Engineer: A tyrosine on a target strand stands out at this site, with a ring to pack against and groups to hydrogen-bond with. The target is an Ig-like domain-containing protein from Allokutzneria, possibly just one domain of it, and the design is an 85-residue minibinder.

Target sequence: MVSMCTAQYRVDGLGARIVLLPARCVPGEHVLAASGYTATLTAEGVLCVACSACTTSDVDGRWLLATTGEASRAEFSATAYPNTTSTR

Starting binder: SNPDSREVVMRVRFRARDKRGRLYRAIIFVEKSKRGYFIPPTVLIDEKGRRRIIYHHQPRALKSRREIRRGLRRVRRQVRRIVRQ

Structure prediction before any mutation:
Amino acid sequence: MVSMCTAQYRVDGLGARIVLLPARCVPGEHVLAASGYTATLTAEGVLCVACSACTTSDVDGRWLLATTGEASRAEFSATAYPNTTSTR
Amino acid sequence: SNPDSREVVMRVRFRARDKRGRLYRAIIFVEKSKRGYFIPPTVLIDEKGRRRIIYHHQPRALKSRREIRRGLRRVRRQVRRIVRQ
Repeated sequence: MVSMCTAQYRVDGLGARIVLLPARCVPGEHVLAASGYTATLTAEGVLCVACSACTTSDVDGRWLLATTGEASRAEFSATAYPNTTSTR
Repeated sequence: SNPDSREVVMRVRFRARDKRGRLYRAIIFVEKSKRGYFIPPTVLIDEKGRRRIIYHHQPRALKSRREIRRGLRRVRRQVRRIVRQ
């Protein structure tokens, strides 16, 4: 089971558009900055954020983020996306 | 001049093979802005010429040659992970 969300962004003080990545895998068991991650944009405009630890354990913990434009870089955010263990 | 202008100042090209031996080419860029240097998304090209874009977590600007070198190593490692699965 994968999670599909609309990608969230912020703009920094120089106007650079920054795509926000979920801080945890979909199950919530791993912090992506520590466990390993990839963030790969498909031709269809979907940004796939995969957790390396989930993949190693044969667990599908991917986020699928529908993008709405280009971004200059990415940042992890603990608050931009729904938490799988709590409400917003 | 444009205050949010970013200029590519470096391109690093490398090749990687997946577990089946298929060749991928990666292009890593370094951009300069007023805040310092950033590594924008990497272009990954498979044997058929299809492109994938790889985003990197980069919460702050890189300010020195040493930081740029460390950033490039981190990005290269991430690209190799994607190529190998």

Analyst: That tyrosine is the target's Tyr37, met by binder His57 and Gln78. Nearby, the binder's fourth strand pairs with the target's backbone at Ala39 and Leu41. All structures and shifts in binding here are computed, and no measurement has checked them.

Engineer: What does Ile54 to Trp do, in the binder's fourth strand?

Analyst: Computed binding drops sharply. Ile54 only grazes the target's Ala39, and with Trp there is no reliable placement of the binder. The bulky ring may disrupt the paired strands or the binder's own fold.

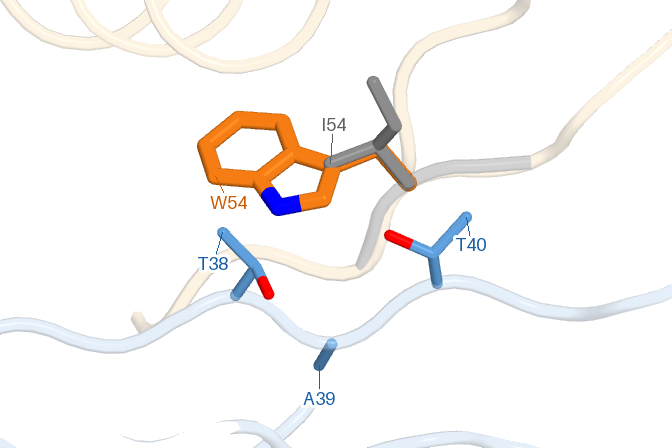
Ile54 to Trp beside target Thr38, Ala39 and Thr40, with the old side chain gray, the new one orange and target residues blue. Dashes in these pictures mark polar contacts in a single prediction; the description keeps to bonds found in a majority of the models.

Engineer: And Ile53 to Leu in that strand, with Gln78 to Trp in the helix?

Analyst: This mutant is predicted to bind more weakly. Leu53 keeps the backbone pairing and packing with the target's Leu41. Trp78 still lies against target Tyr37 but loses glutamine's hydrogen bonds to it, and binder His56 loses its backbone bond to target Ala74. Those losses could matter, though neither change is tested alone.

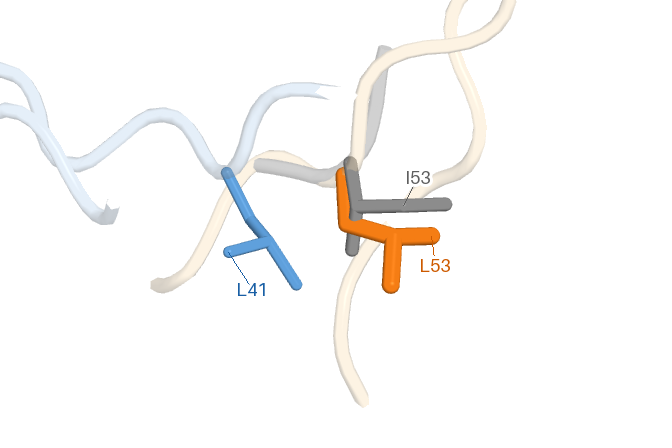
Ile53 to Leu, shown with target Leu41.

Engineer: What about Asp4 to Glu, in the binder's opening loop?

Analyst: It is predicted to be neutral. Asp brushes the target's Leu14, and the longer Glu also brushes Gly15, with no firm contact either way.

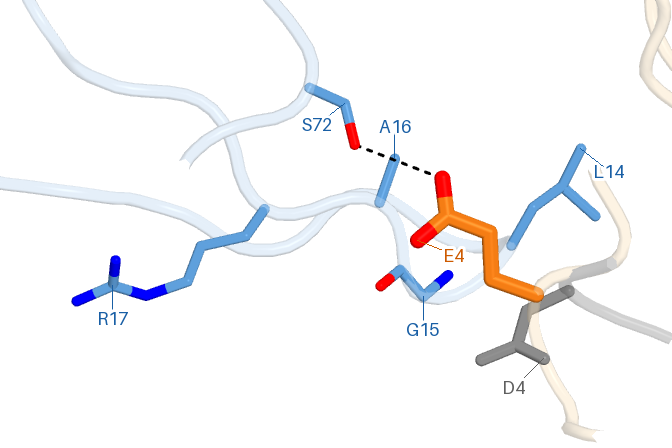
Asp4 to Glu near target Leu14, Gly15, Ala16, Arg17 and Ser72.

Engineer: Lys48 to Arg, in another binder loop?

Analyst: Predicted affinity is about the same. Both are positively charged, and neither holds a lasting contact with the target.

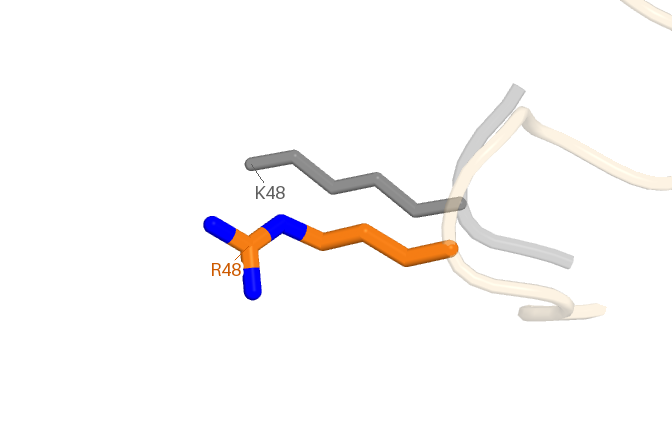
Lys48 to Arg, with no target residue close enough to draw.

Engineer: How do the loop changes Ser5 to Asp and His57 to Ile fare together?

Analyst: The mutant is predicted to bind more tightly and becomes the running best. His57 packs against the target's Tyr37, Glu75 and Phe76. Ile keeps that packing and the backbone bond to Tyr37, and also reaches target Leu21 and Ala74. Histidine's hydrogen bond to target Phe76 disappears, as do the bonds pairing binder His56 and Gln58 with the backbone of Ala74.

Filling this largely nonpolar patch plausibly outweighs those losses. Position 5 makes no persistent contact before or after, but its share cannot be separated.

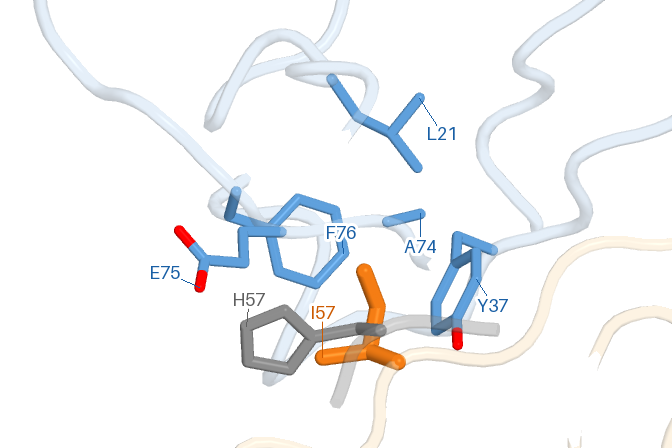
His57 to Ile among target Leu21, Tyr37, Ala74, Glu75 and Phe76.

Engineer: On that background, what does Arg52 to Leu do in the fourth strand?

Analyst: Computed binding hardly moves, so Arg stays. Arg rests on the target's Thr40, whereas Leu rests on Thr42 and binder Ile82 picks up Thr40. The positive charge appears dispensable.

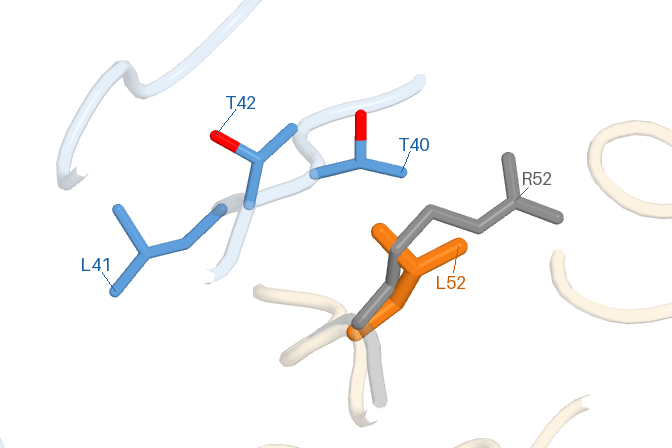
Arg52 to Leu alongside target Thr40, Leu41 and Thr42.

Engineer: Take Ile57 to Leu with Gln78 to Ala.

Analyst: The pair is predicted to be strongly deleterious. Both binder positions touch the target's Tyr37 beforehand, and afterwards the complex has no dependable arrangement. Leu branches differently from Ile, and Ala removes most of the glutamine side chain, so either or both could be responsible.

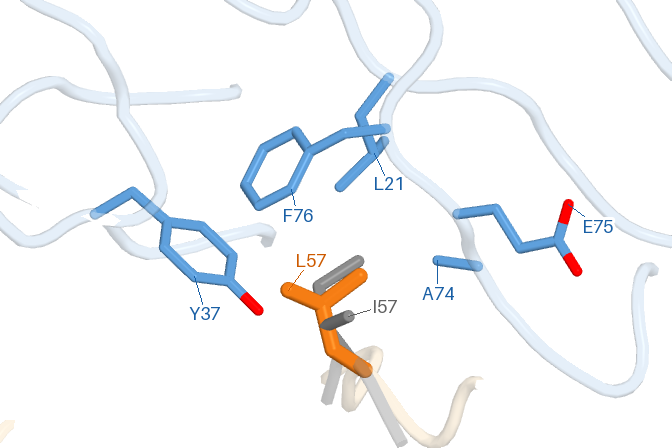
Ile57 to Leu with target Leu21, Tyr37, Ala74, Glu75 and Phe76.

Engineer: What about Ile53 to Arg by itself?

Analyst: Predicted affinity is lower. Arg keeps both the backbone pairing and the packing with the target's Leu41, so the contacts don't explain it. Isoleucine's nonpolar, beta-branched side chain may simply suit a strand beside leucine better.

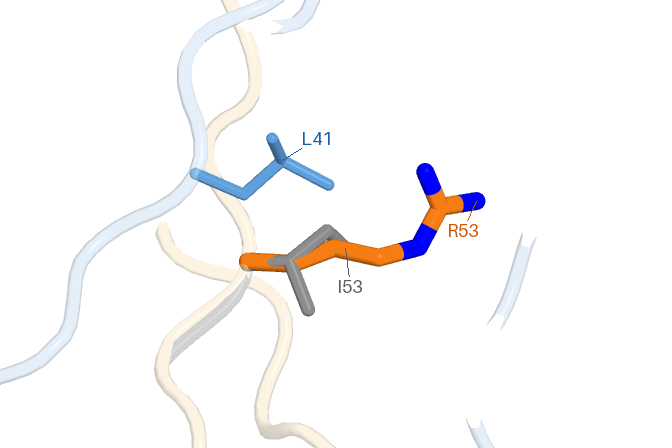
Ile53 to Arg next to target Leu41.

Engineer: And Phe38 to Ile in a binder loop, with Gln85 to Trp at the chain's end?

Analyst: Computed binding goes down a long way. Phe38 packs against the target's Arg73, which Ile only skims, and Trp85 loses glutamine's faint touch on target Thr38. Binder Ile57 also slips off target Leu21. That hints at a wider shift, without showing which change causes it.

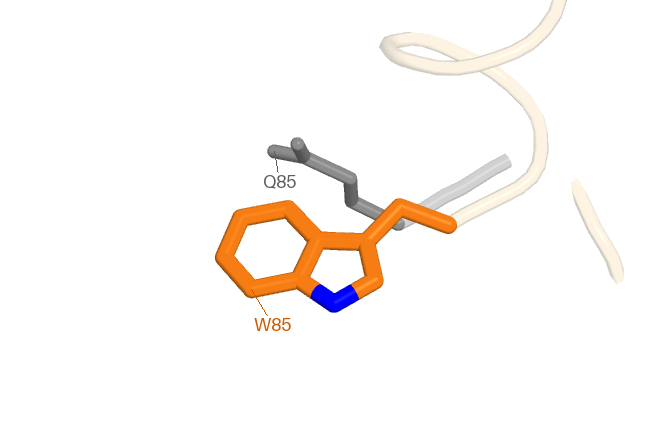
Gln85 to Trp, with the old binder laid onto the new pose and no target residue near enough to draw.

Engineer: How about Phe38 to Leu with His56 to Lys, just past the fourth strand?

Analyst: Together they are predicted to be neutral. Leu38 lets go of the target's Arg73, and Lys56, like His, only grazes target Tyr37. Binder Gln78 moves its packing from Tyr37 to target Thr38, and binder Arg6 loses its hydrogen bond to target Ser72. So losing the ring's contact with Arg73 need not be costly.

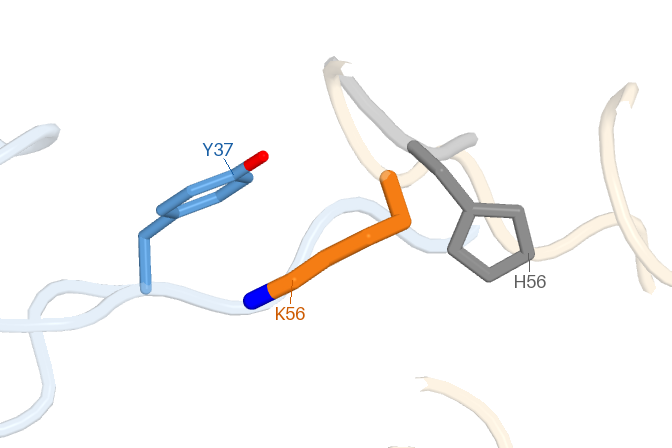
His56 to Lys near target Tyr37.

Engineer: Pro59 to Ile, further along that loop?

Analyst: This mutant is predicted to bind much more weakly. A light touch on the target's Arg73 becomes a light touch on Glu75, which hardly accounts for the drop. Proline restricts the backbone, so it may hold the loop carrying binder Ile57 in shape.

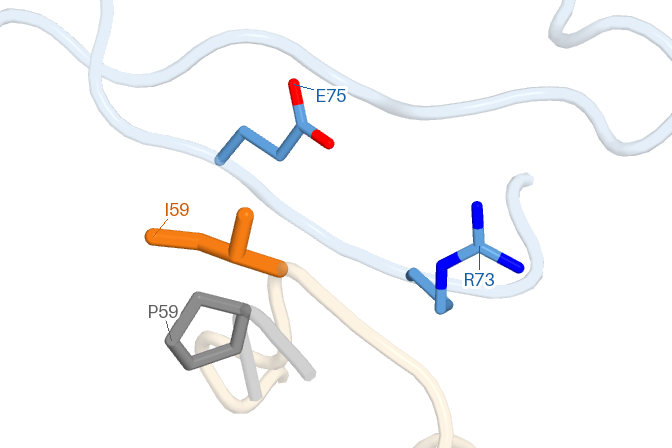
Pro59 to Ile near target Arg73 and Glu75.

Engineer: What happens with the loop change Arg35 to Asn?

Analyst: Predicted affinity is essentially unchanged. Asn gives up a salt bridge to the target's Asp12 and packing on Leu14, and binder Arg6 loses its bond to target Ser72. However, Arg35 also sits near the target's positive Arg73, so relief of that repulsion may offset the losses.

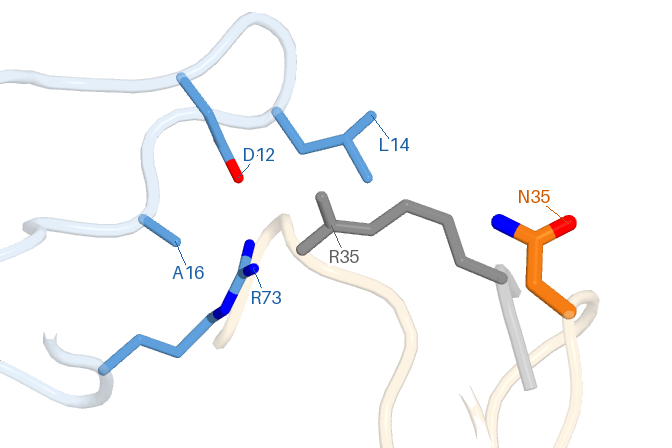
Arg35 to Asn with target Asp12, Leu14, Ala16 and Arg73.

Engineer: And Arg52 to Thr?

Analyst: Computed binding goes up, making this the running best. Thr packs on the target's Thr40 as Arg does, and binder Ile82 joins in. That extra contact also appears with Leu52, so it is unlikely to be the whole reason. Threonine is beta-branched and favors strands, which may steady the pairing.

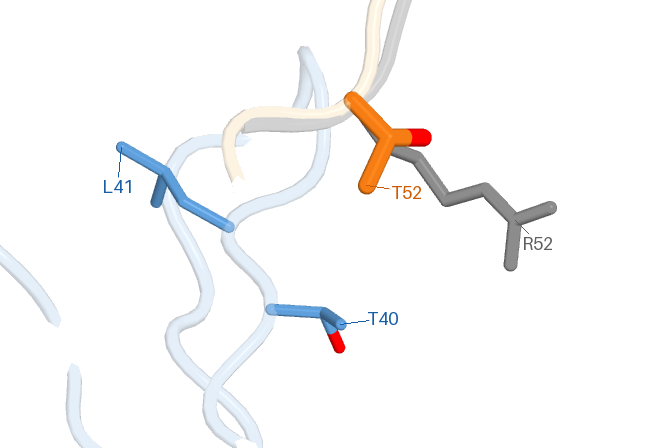
Arg52 to Thr beside target Thr40 and Leu41.

Engineer: From there, Thr52 to Gln?

Analyst: It is predicted to be deleterious. Gln still packs on the target's Thr40, and a like-charge approach between binder Arg6 and target Arg73 even disappears, so the contacts offer no explanation. The result fits a preference for beta branching, which Arg, Leu and Gln all lack.

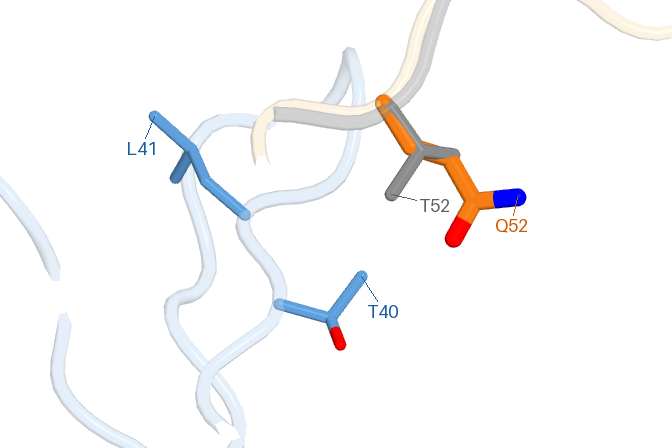
Thr52 to Gln beside target Thr40 and Leu41.

Engineer: What about Ile53 to Gly with Ile57 to Leu?

Analyst: Predicted affinity is far lower, and the binder has no trustworthy position on the target. Gly removes the side chain that meets the target's Leu41 and may loosen the strand, while Leu reshapes the one beside target Tyr37. Both mutants containing Leu57 fall steeply in the predictions, but each carries another change, so it is only a suspect.

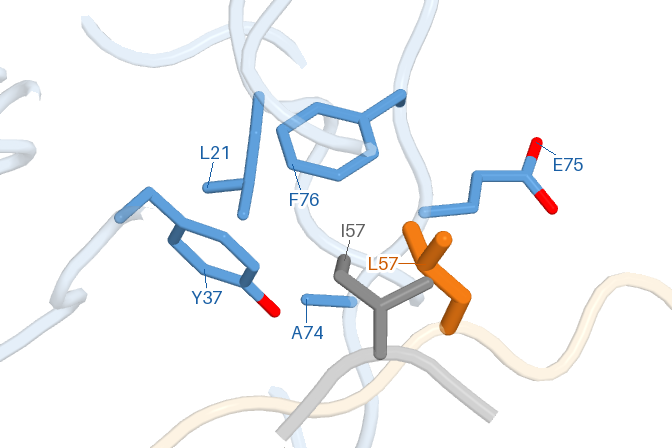
Ile57 to Leu amid target Leu21, Tyr37, Ala74, Glu75 and Phe76.

Engineer: And Pro41 to Ser, in the binder's third strand?

Analyst: The change is predicted to be beneficial and is kept. Pro packs on the target's Ser72, which the new serine scarcely reaches. Elsewhere, binder Arg51 gains a backbone bond with target Ala43, and binder Pro40 replaces Phe38 against target Arg73, while binder Tyr55 leaves target Leu41. Replacing proline restores a backbone NH and may let the strands settle into longer pairing.

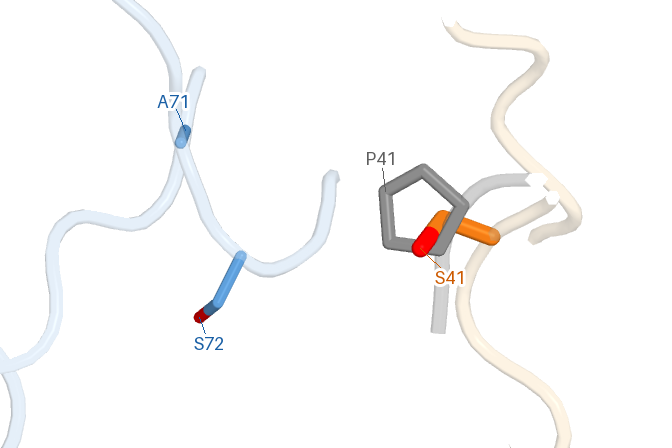
Pro41 to Ser near target Ala71 and Ser72.

Engineer: Which design comes out best overall?

Analyst: That mutant, carrying Ser5 to Asp, Pro41 to Ser, Arg52 to Thr and His57 to Ile. It is predicted to bind much more tightly than the start, with a confidently modelled interface.

Final binder: SNPDDREVVMRVRFRARDKRGRLYRAIIFVEKSKRGYFIPSTVLIDEKGRRTIIYHIQPRALKSRREIRRGLRRVRRQVRRIVRQ

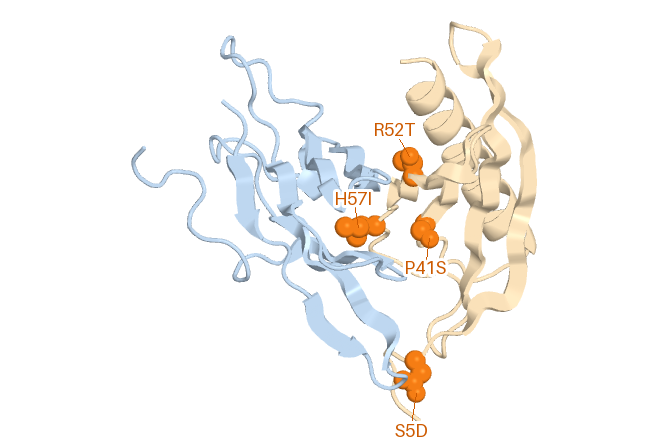
The whole final complex, with the target pale blue, the binder pale orange and side chains that differ from the start as orange spheres.

Engineer: So what does this target want from a binder?

Analyst: The predictions favor a strand whose backbone pairs through binder Arg51, Ile53 and Tyr55 with target Ala43, Leu41 and Ala39. They favor beta-branched side chains along it, with Thr at 52 and Ile at 53. Tyr55, never varied, packs against target Val19, Leu47, Arg73 and Ala74 and hydrogen-bonds to the backbone of Ala71.

Beyond the strand, they favor nonpolar Ile at binder position 57, against target Leu21, Tyr37, Ala74, Glu75 and Phe76, though it enters only alongside Asp5. Binder Pro40 on target Arg73 and Ile82 on target Thr38 add packing, while the salt bridge to target Asp12 appears optional.

In the binder, the predictions favor Ser over Pro at 41 but Pro over Ile at 59. They argue against Trp at 54, Arg at 53 and Gln in place of Thr52, and, less certainly, against Leu at 57 or replacing Gln78.